The binder covers a mixed surface of helix, strand and loop on an NADPH-dependent oxidoreductase from Balneolaceae, where phenylalanines and leucines lie among charged side chains. Every structure and binding outcome here is a computed estimate, presumably reasonable but never measured.

Target sequence: MSLIHILSSTDRPGSNALKVSEYASNLIAENAECRIFSLMDFPLADVHGGKYGSTPDSVKEFNESFLEADGFLFVIPEYNGGFPGILKVFFDYLPFPKAMEMVPVSTIGEAAGAFGALRPVEQFEQLLKYRKAYVYPERMFIQRVNDSFDPEKGLSSDLLQDLLESQLRNFPDFVDQIAERKKEKAVS

Starting binder: RIYTAREIFEEFLKSLDYLDDDYDEEDRLYVAYMFLSQIGDRADPEAFMLIFEAAATGDYDDLFDELR

Predicted structure:
């Protein structure tokens, strides 16, 4: 059974990204082992002052724990038309080039605004593709998250809820297929 | 379950209603793109065409009535 790590991609306390991450984990847990990480726990203070290229041990520990999975789900809010700055900092410290190489990744955008974090998700997908991740095509954008999403019941729209459930049910199967493909290549 | 083209278009109109009063054509097209990228292969081609037409024009009463 594959292990999927979910990243709540903000350091904002009590965030909707964390609530969406927790809801998503319940659905993923039906078909995979699942663990939630939050950028609240990323040691941002330790990288201040030009630590790129000289990664602090605290950052290495966070990254090693996070990367110990078969696939990843990023839950991404919208800050000023993009993804949160702390997500970019976190991403910069992932070991190049291997950390995301040929790794299955899915995304959920969520926003208080009307665009469901469309722009942040697409910006982040470009970074994932640069790092050669397998970006999963099923993705969701939760518009007006304070009105449209309930932490216990999910999305208020039956159609969008069906899509969310499809994404989260099918992503584990994609992760399993990539893991099996890697085993076949290692043997050959 | 399977959703009809009419049901998909009704859901798109709800997505569009999340826009503020000062939205423009570009904002509507972004919502249409966002919505359709989620729907994927569930979208009936008729719904696809009508969603982009509704987003481009901002006028969808007649388009809605054409769906079954």
């Amino acid at each position: 059974m594959s292990l999927i790590h979910i990243l709540s991609s903000t350091d904002r306390p009590g965030s909707n990204a964390l609530k969406v991450s927790e809801y998503a984990s319940n659905l993923i847990a039906e078909n995979a082992e699942c663990r939630i990480f939050s950028l609240m726990d990323f040691p941002l203070a330790d990288v201040h002052g030009g630590k790129y290229g000289s990664t602090p041990d605290s950052v290495k520990e966070f990254n090693e724990s996070f990367l110990e999975a078969d696939g990843f789900l990023f839950v991404i809010p919208e800050y000023n038309g993009g993804f949160p700055g702390i997500l970019k900092v976190f991403f910069d410290y992932l070991p190049f080039p291997k950390a995301m190489e040929m790794v299955p990744v899915s995304t959920i955008g969520e926003a208080a605004g009307a665009f469901g974090a469309l722009r942040p998700v697409e910006q982040f997908e470009q970074l994932l593709k640069y790092r050669k991740a397998y970006v999963y095509p099923e993705r969701m954008f939760i518009q007006r998250v304070n009105d449209s999403f309930d932490p216990e019941k999910g999305l208020s729209s039956d159609l969008l809820q069906d899509l969310l459930e499809s994404q989260l049910r099918n992503f584990p199967d994609f992760v399993d297929q990539i893991a099996e493909r890697k085993k076949e290549k290692a043997v050959s | 379950r399977i959703y009809t083209a009419r049901e998909i278009f009704e859901e798109f109109l709800k997505s569009l209603d999340y826009l503020d009063d000062d939205y423009d054509e570009e904002d509507r097209l972004y919502v249409a793109y966002m919505f359709l990228s989620q729907i994927g292969d569930r979208a009936d081609p008729e719904a696809f065409m009508l969603i982009f037409e509704a987003a481009a024009t901002g006028d969808y009463d007649d388009l809605f009535d054409e769906l079954r």

The binder has 68 residues, so any residue numbered above 100 belongs to the target. Each round modifies the best design so far, and only an improvement is carried forward.

Round 1 makes Y30M and Q38M in the binder's second helix. Tyr30 rests on target Phe115, Leu118 and Arg119, while Gln38 lies against Met140 and Phe141 and hydrogen-bonds to the latter's backbone. Carrying both changes, the binder is predicted to bind better than the starting design, and both are kept. The methionines retain the nonpolar contacts but give up Arg119 and the hydrogen bond. Flexible, oily side chains may suit these patches, though neither change is tested alone.

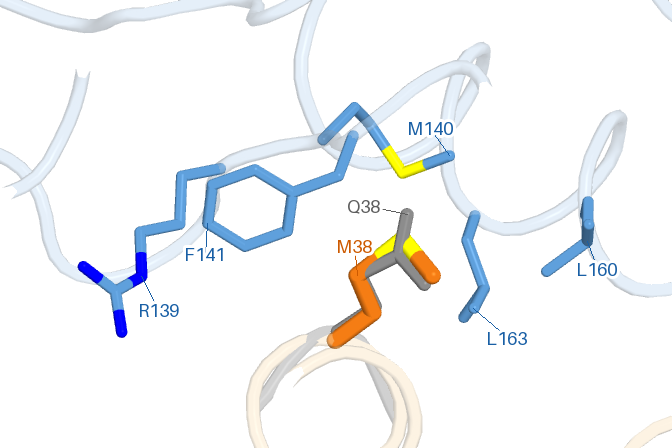
Q38M beside target Met140 and Phe141, with the old side chain gray, the new one orange and target residues blue. Here and below, any dashes link polar atoms that lie close in one sampled model; the discussion ignores those that don't recur across predictions.

Round 2 tries D27R, Y33H and M38A in the same helix. Asp27 touches target Phe115, Tyr33 meets Leu118 and hydrogen-bonds to Glu122, and Met38 covers Met140 and Phe141. The computed result is weaker binding. Arg27 and His33 keep their predecessors' partners, but Ala38 hardly reaches the target, so lost packing is a plausible cause.

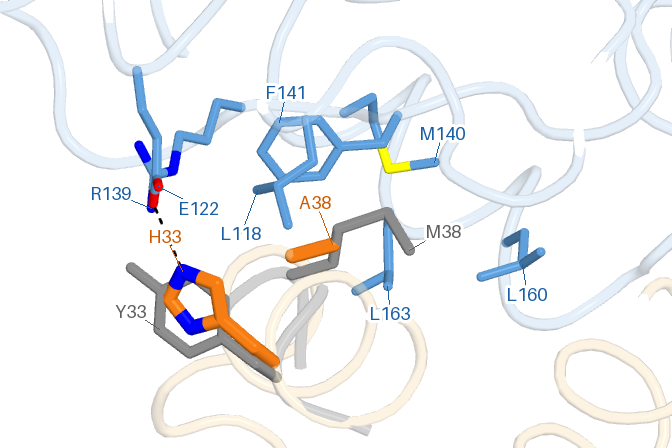
Y33H and M38A with target Leu118, Glu122, Met140 and Phe141.

Round 3 combines E11D, L19Y and S37D. Glu11, in the first helix, hydrogen-bonds to target Ser157 and lies along Leu159 and Leu160. Loop residue Leu19 touches Phe115, and Ser37 grazes Arg139 and Phe141. With these changes, the binder is predicted to rank far below the best design so far. Asp11 keeps only the hydrogen bond, Tyr19 leaves Phe115, and binder Asp20 loses its salt bridge to Arg144. These losses may outweigh a new bridge from Asp37 to Arg139.

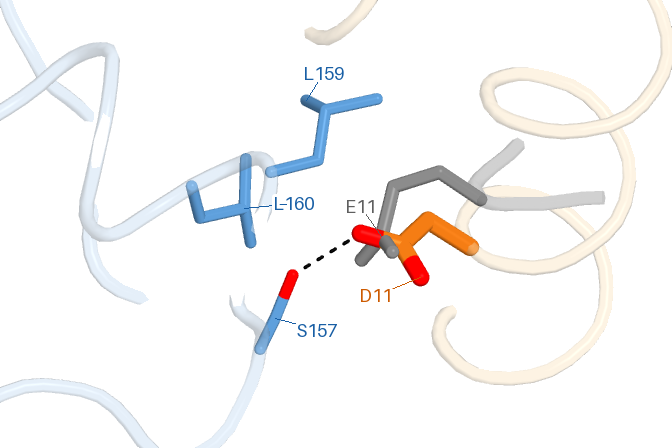
E11D with target Ser157, Leu159 and Leu160.

Round 4 makes M30R, V31I and M38Q. Met30 touches target Phe115 and Leu118, Val31 touches Phe115, and Met38 sits on Met140 and Phe141. If these changes were made, binding would be expected to stay about the same. Ile31 stays on Phe115, Gln38 regains its backbone hydrogen bond, and Arg30 keeps its packing but approaches the similarly charged Arg119. The effects may be small or may cancel.

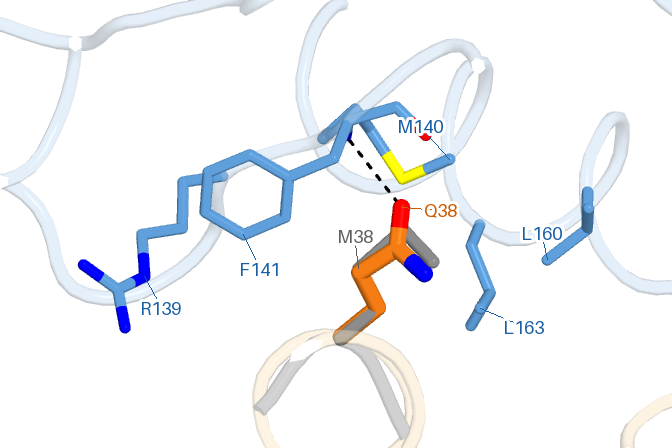
M38Q with target Met140 and Phe141.

Round 5 pairs M34V with M38I. Met34, in the second helix, spans target Phe115, Leu118, Phe141 and Gln143, next to Met38 on Met140 and Phe141. Carrying the pair, the binder is predicted to bind far worse. All those partners remain and Ile38 adds Leu160, so the contacts do not explain the drop. Side chains branched close to the backbone may fit this stretch of helix poorly.

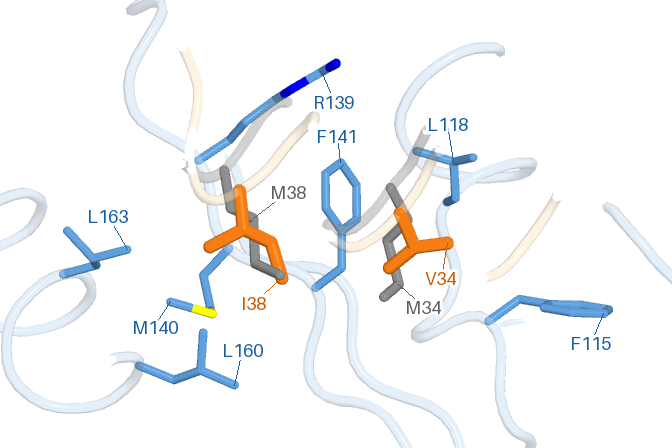
M34V and M38I with target Phe115, Leu118, Met140 and Phe141.

Round 6 tries F35L and F64E, in the second and fourth helices, where neither phenylalanine consistently touches the target. Computed binding is essentially unaltered. Leu35 brushes target Leu160 and Glu64 stays clear, so their limited part in the interface may explain the tolerance.

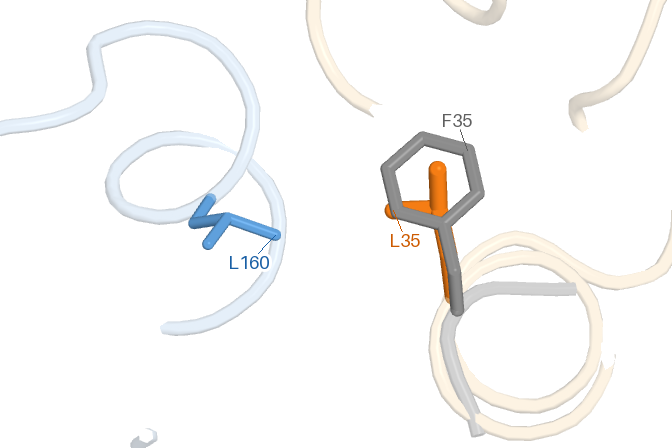
F35L with target Leu160.

Round 7 makes I8V, M30E and R68Q. Ile8 grazes target Leu159, Met30 rests on Phe115 and Leu118, and the terminal Arg68 has no lasting contact. With these changes, the binder is expected to rank alongside the best design so far. Glu30 keeps the packing and forms a salt bridge with Arg119, without evident net benefit. Position 30 seems to accept either charge, perhaps because the side chain's carbon stem does the packing.

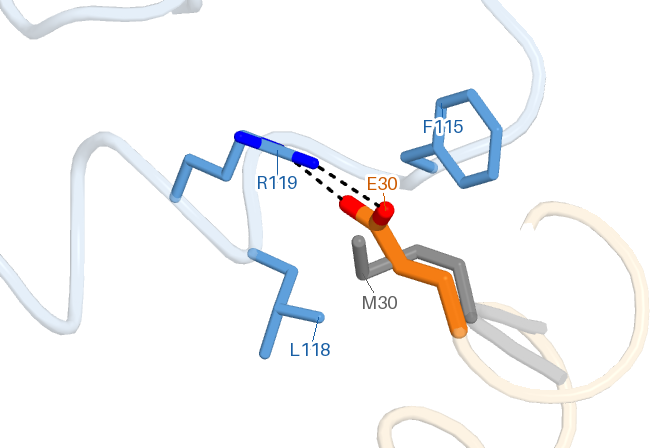
M30E with target Phe115, Leu118 and Arg119.

Round 8 combines Y18Q, D27F and M34N. Tyr18 lies against target Gln143 and Arg144, with a backbone hydrogen bond to the latter. Asp27 touches Phe115, and Met34 spans Phe115, Leu118, Phe141 and Gln143. If these changes were made, predicted binding would be severely compromised. The binder cannot be placed reliably, so its new contacts are unknown. Putting polar asparagine against a largely hydrophobic patch is one possible cause.

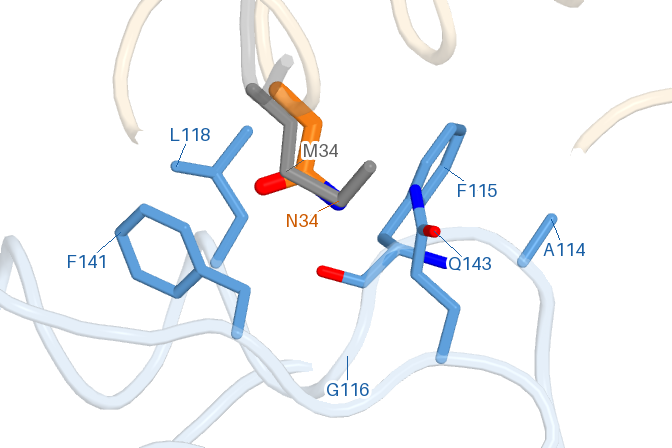
M34N with target Phe115, Leu118, Phe141 and Gln143.

Round 9 tries E11L and D27Y, replacing the glutamate on target Ser157, Leu159 and Leu160 and the aspartate on Phe115. The computed outcome is much weaker binding. Tyr27 still touches Phe115, and Leu11 meets both leucines but cannot hydrogen-bond to Ser157. Binder Ser15 and Tyr18 also lose backbone hydrogen bonds, suggesting that packing alone may not seat the first helix.

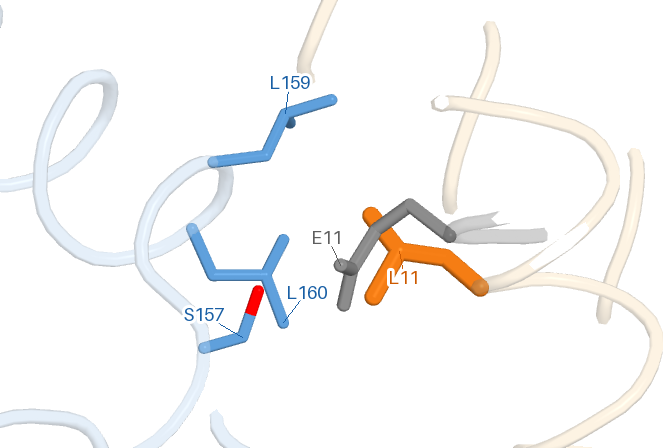
E11L with target Ser157, Leu159 and Leu160.

Round 10 makes Y3D, E11I and S37N. Loop residue Tyr3 leans on target Leu159 and hydrogen-bonds to Asp162, Glu11 engages Ser157 and the nearby leucines, and Ser37 skims Arg139 and Phe141. With these changes, the modelled binder ranks far below the best design so far. Asp3 disengages, Ile11 keeps only Leu159, and Asn37 hydrogen-bonds to Arg139. The losses around Leu159 probably outweigh that gain.

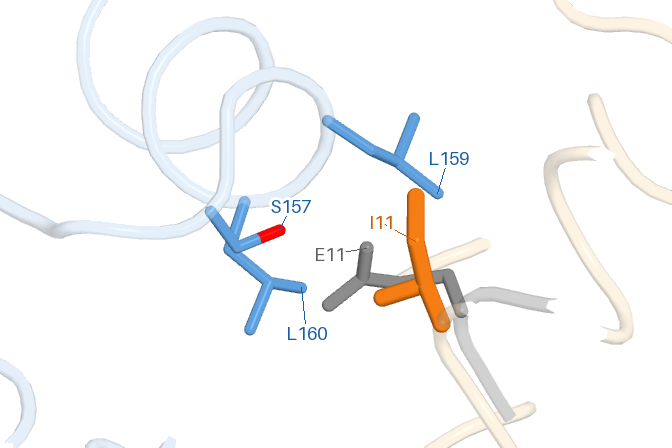
E11I with target Ser157, Leu159 and Leu160.

Round 11 changes two loop residues through Y3N and L19K. Tyr3 contacts target Leu159 and Asp162, and Leu19 contacts Phe115. If both changes were made, binding would be expected to suffer. Asn3 only brushes Leu159, Lys19 finds no stable partner, and binder Tyr18 lets go of Gln143 and Arg144. The polar replacements may cover these nonpolar surfaces less well.

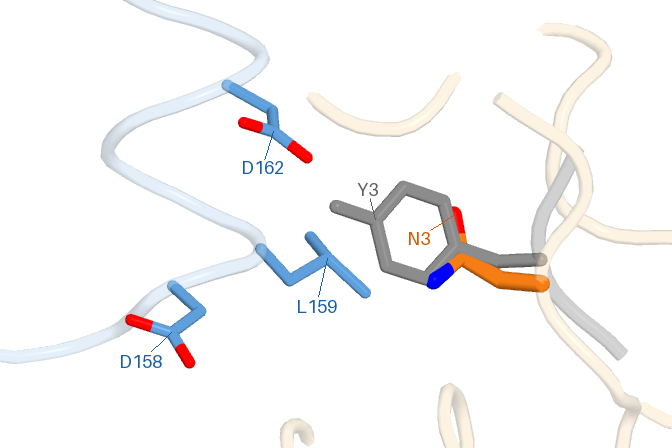
Y3N with target Asp158, Leu159 and Asp162.

Round 12 combines E7R, E11D and D20E. Glu7 grazes target Leu159, Glu11 meets Ser157, Leu159 and Leu160, and Asp20 pairs with Arg144. Carrying these changes, the binder is predicted to bind far worse. Yet Arg7 settles on Leu159, Asp11 retains Ser157 and Leu159, and Glu20 keeps the salt bridge, so these contacts explain little. The shorter Asp11 might shift the first helix, where Ser15 loses a backbone hydrogen bond to Gln143.

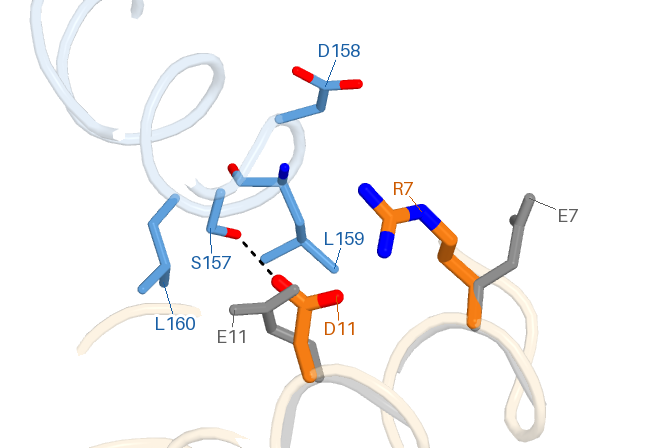
E11D and E7R with target Ser157, Asp158, Leu159 and Leu160.

Round 13 tries Y18N and Y33P. Tyr18 lies on target Gln143 and Arg144, and Tyr33 on Leu118 and Glu122. Computed binding is much weaker. Asn18 preserves the old contacts and adds Ala114, whereas Pro33 loses both partners. Proline also tends to disrupt helices, making it the likelier cause, although it is not tested alone.

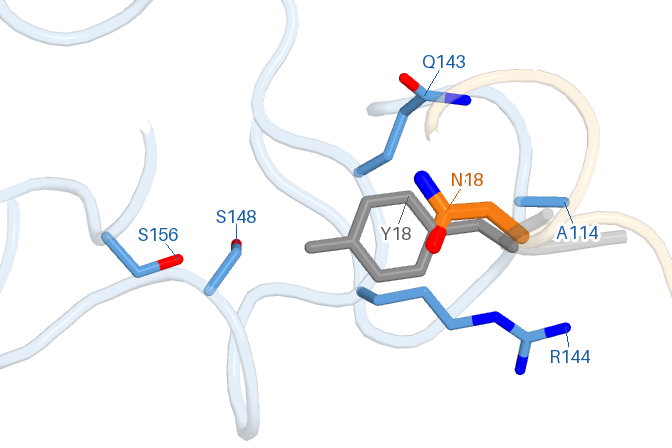
Y18N with target Ala114, Gln143 and Arg144.

Round 14 pairs E11T with M38Y. Glu11 bonds to target Ser157 beside Leu159 and Leu160, and Met38 covers Met140 and Phe141. With this pair, the binder is predicted to rank far below the best design so far. Thr11 keeps the leucines but loses Ser157. Tyr38 adds Leu160 and Leu163, while binder Met34 comes off Phe115. The missing hydrogen bond, crowding by the ring, or both could be responsible.

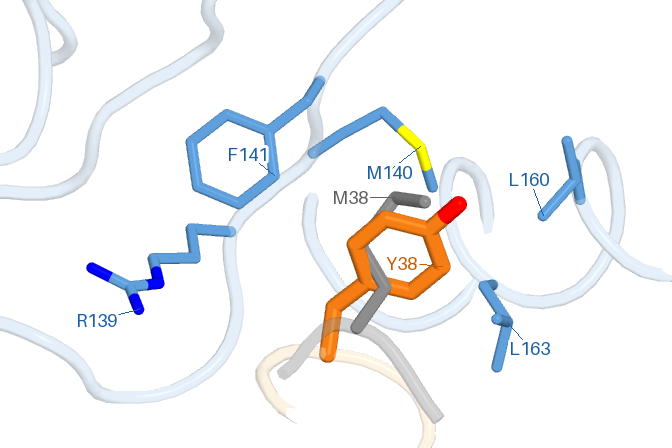
M38Y with target Met140, Phe141, Leu160 and Leu163.

Round 15 makes Y23A, V31I and I39V. Loop residue Tyr23 has no regular target partner, Val31 touches Phe115, and Ile39 skims Leu159 and Leu163. If these changes were made, predicted binding would improve, so all three are kept. Their own contacts stay much the same. Elsewhere, binder Tyr3 regains a hydrogen bond to the Asp158 backbone, Ile8 closes onto Leu159, and Glu11 leaves Leu160. A subtle reseating may explain the gain, but no single change can be credited.

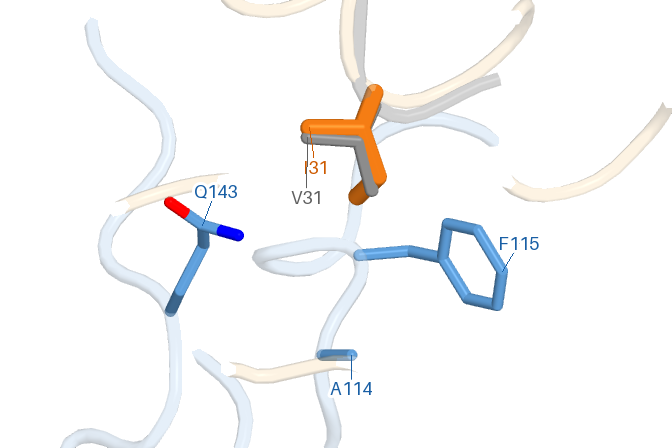
V31I with target Ala114, Phe115 and Gln143.

The best design overall carries Y23A, Y30M, V31I, Q38M and I39V. It has a confidently modelled interface and is predicted to bind better than the start.

Final binder: RIYTAREIFEEFLKSLDYLDDDADEEDRLMIAYMFLSMVGDRADPEAFMLIFEAAATGDYDDLFDELR

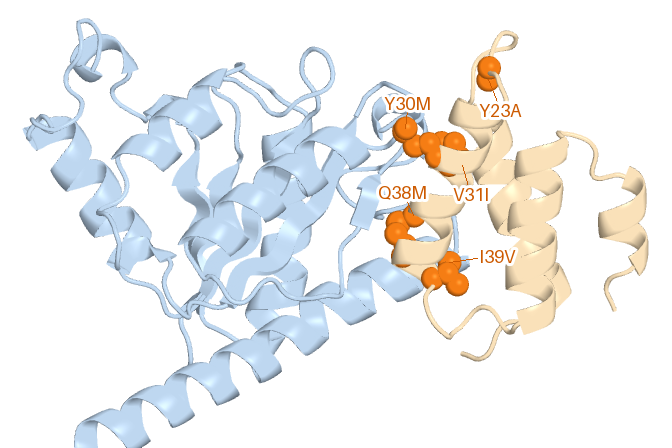
The whole final complex, with the target pale blue, the binder pale orange and side chains that differ from the start as orange spheres.

The predictions favor a second helix that lays nonpolar side chains across target Phe115, Leu118, Met140 and Phe141. In the best design these are Met30, Ile31, Met34 and Met38, with Tyr33 reaching Glu122. Long, flexible side chains seem to suit positions 34 and 38, with glutamine also tolerated at 38, while position 30 accepts arginine or glutamate.

Beyond that helix, the predictions favor binder Glu11, whose length and carboxylate both appear useful beside target Ser157 and Leu159. Every design replacing it fares far worse, though always with other changes present. They also favor keeping Tyr3 on Leu159 and Asp162, Leu19 on Phe115, and the contacts of Ser15, Tyr18 and Asp20 with Gln143 and Arg144.

Allowing for the grouped changes, the choices to avoid are valine or asparagine at 34, alanine, isoleucine or tyrosine at 38, proline at 33, and polar replacements at 3 and 19. An added salt bridge or hydrogen bond is not enough reason to expect tighter binding.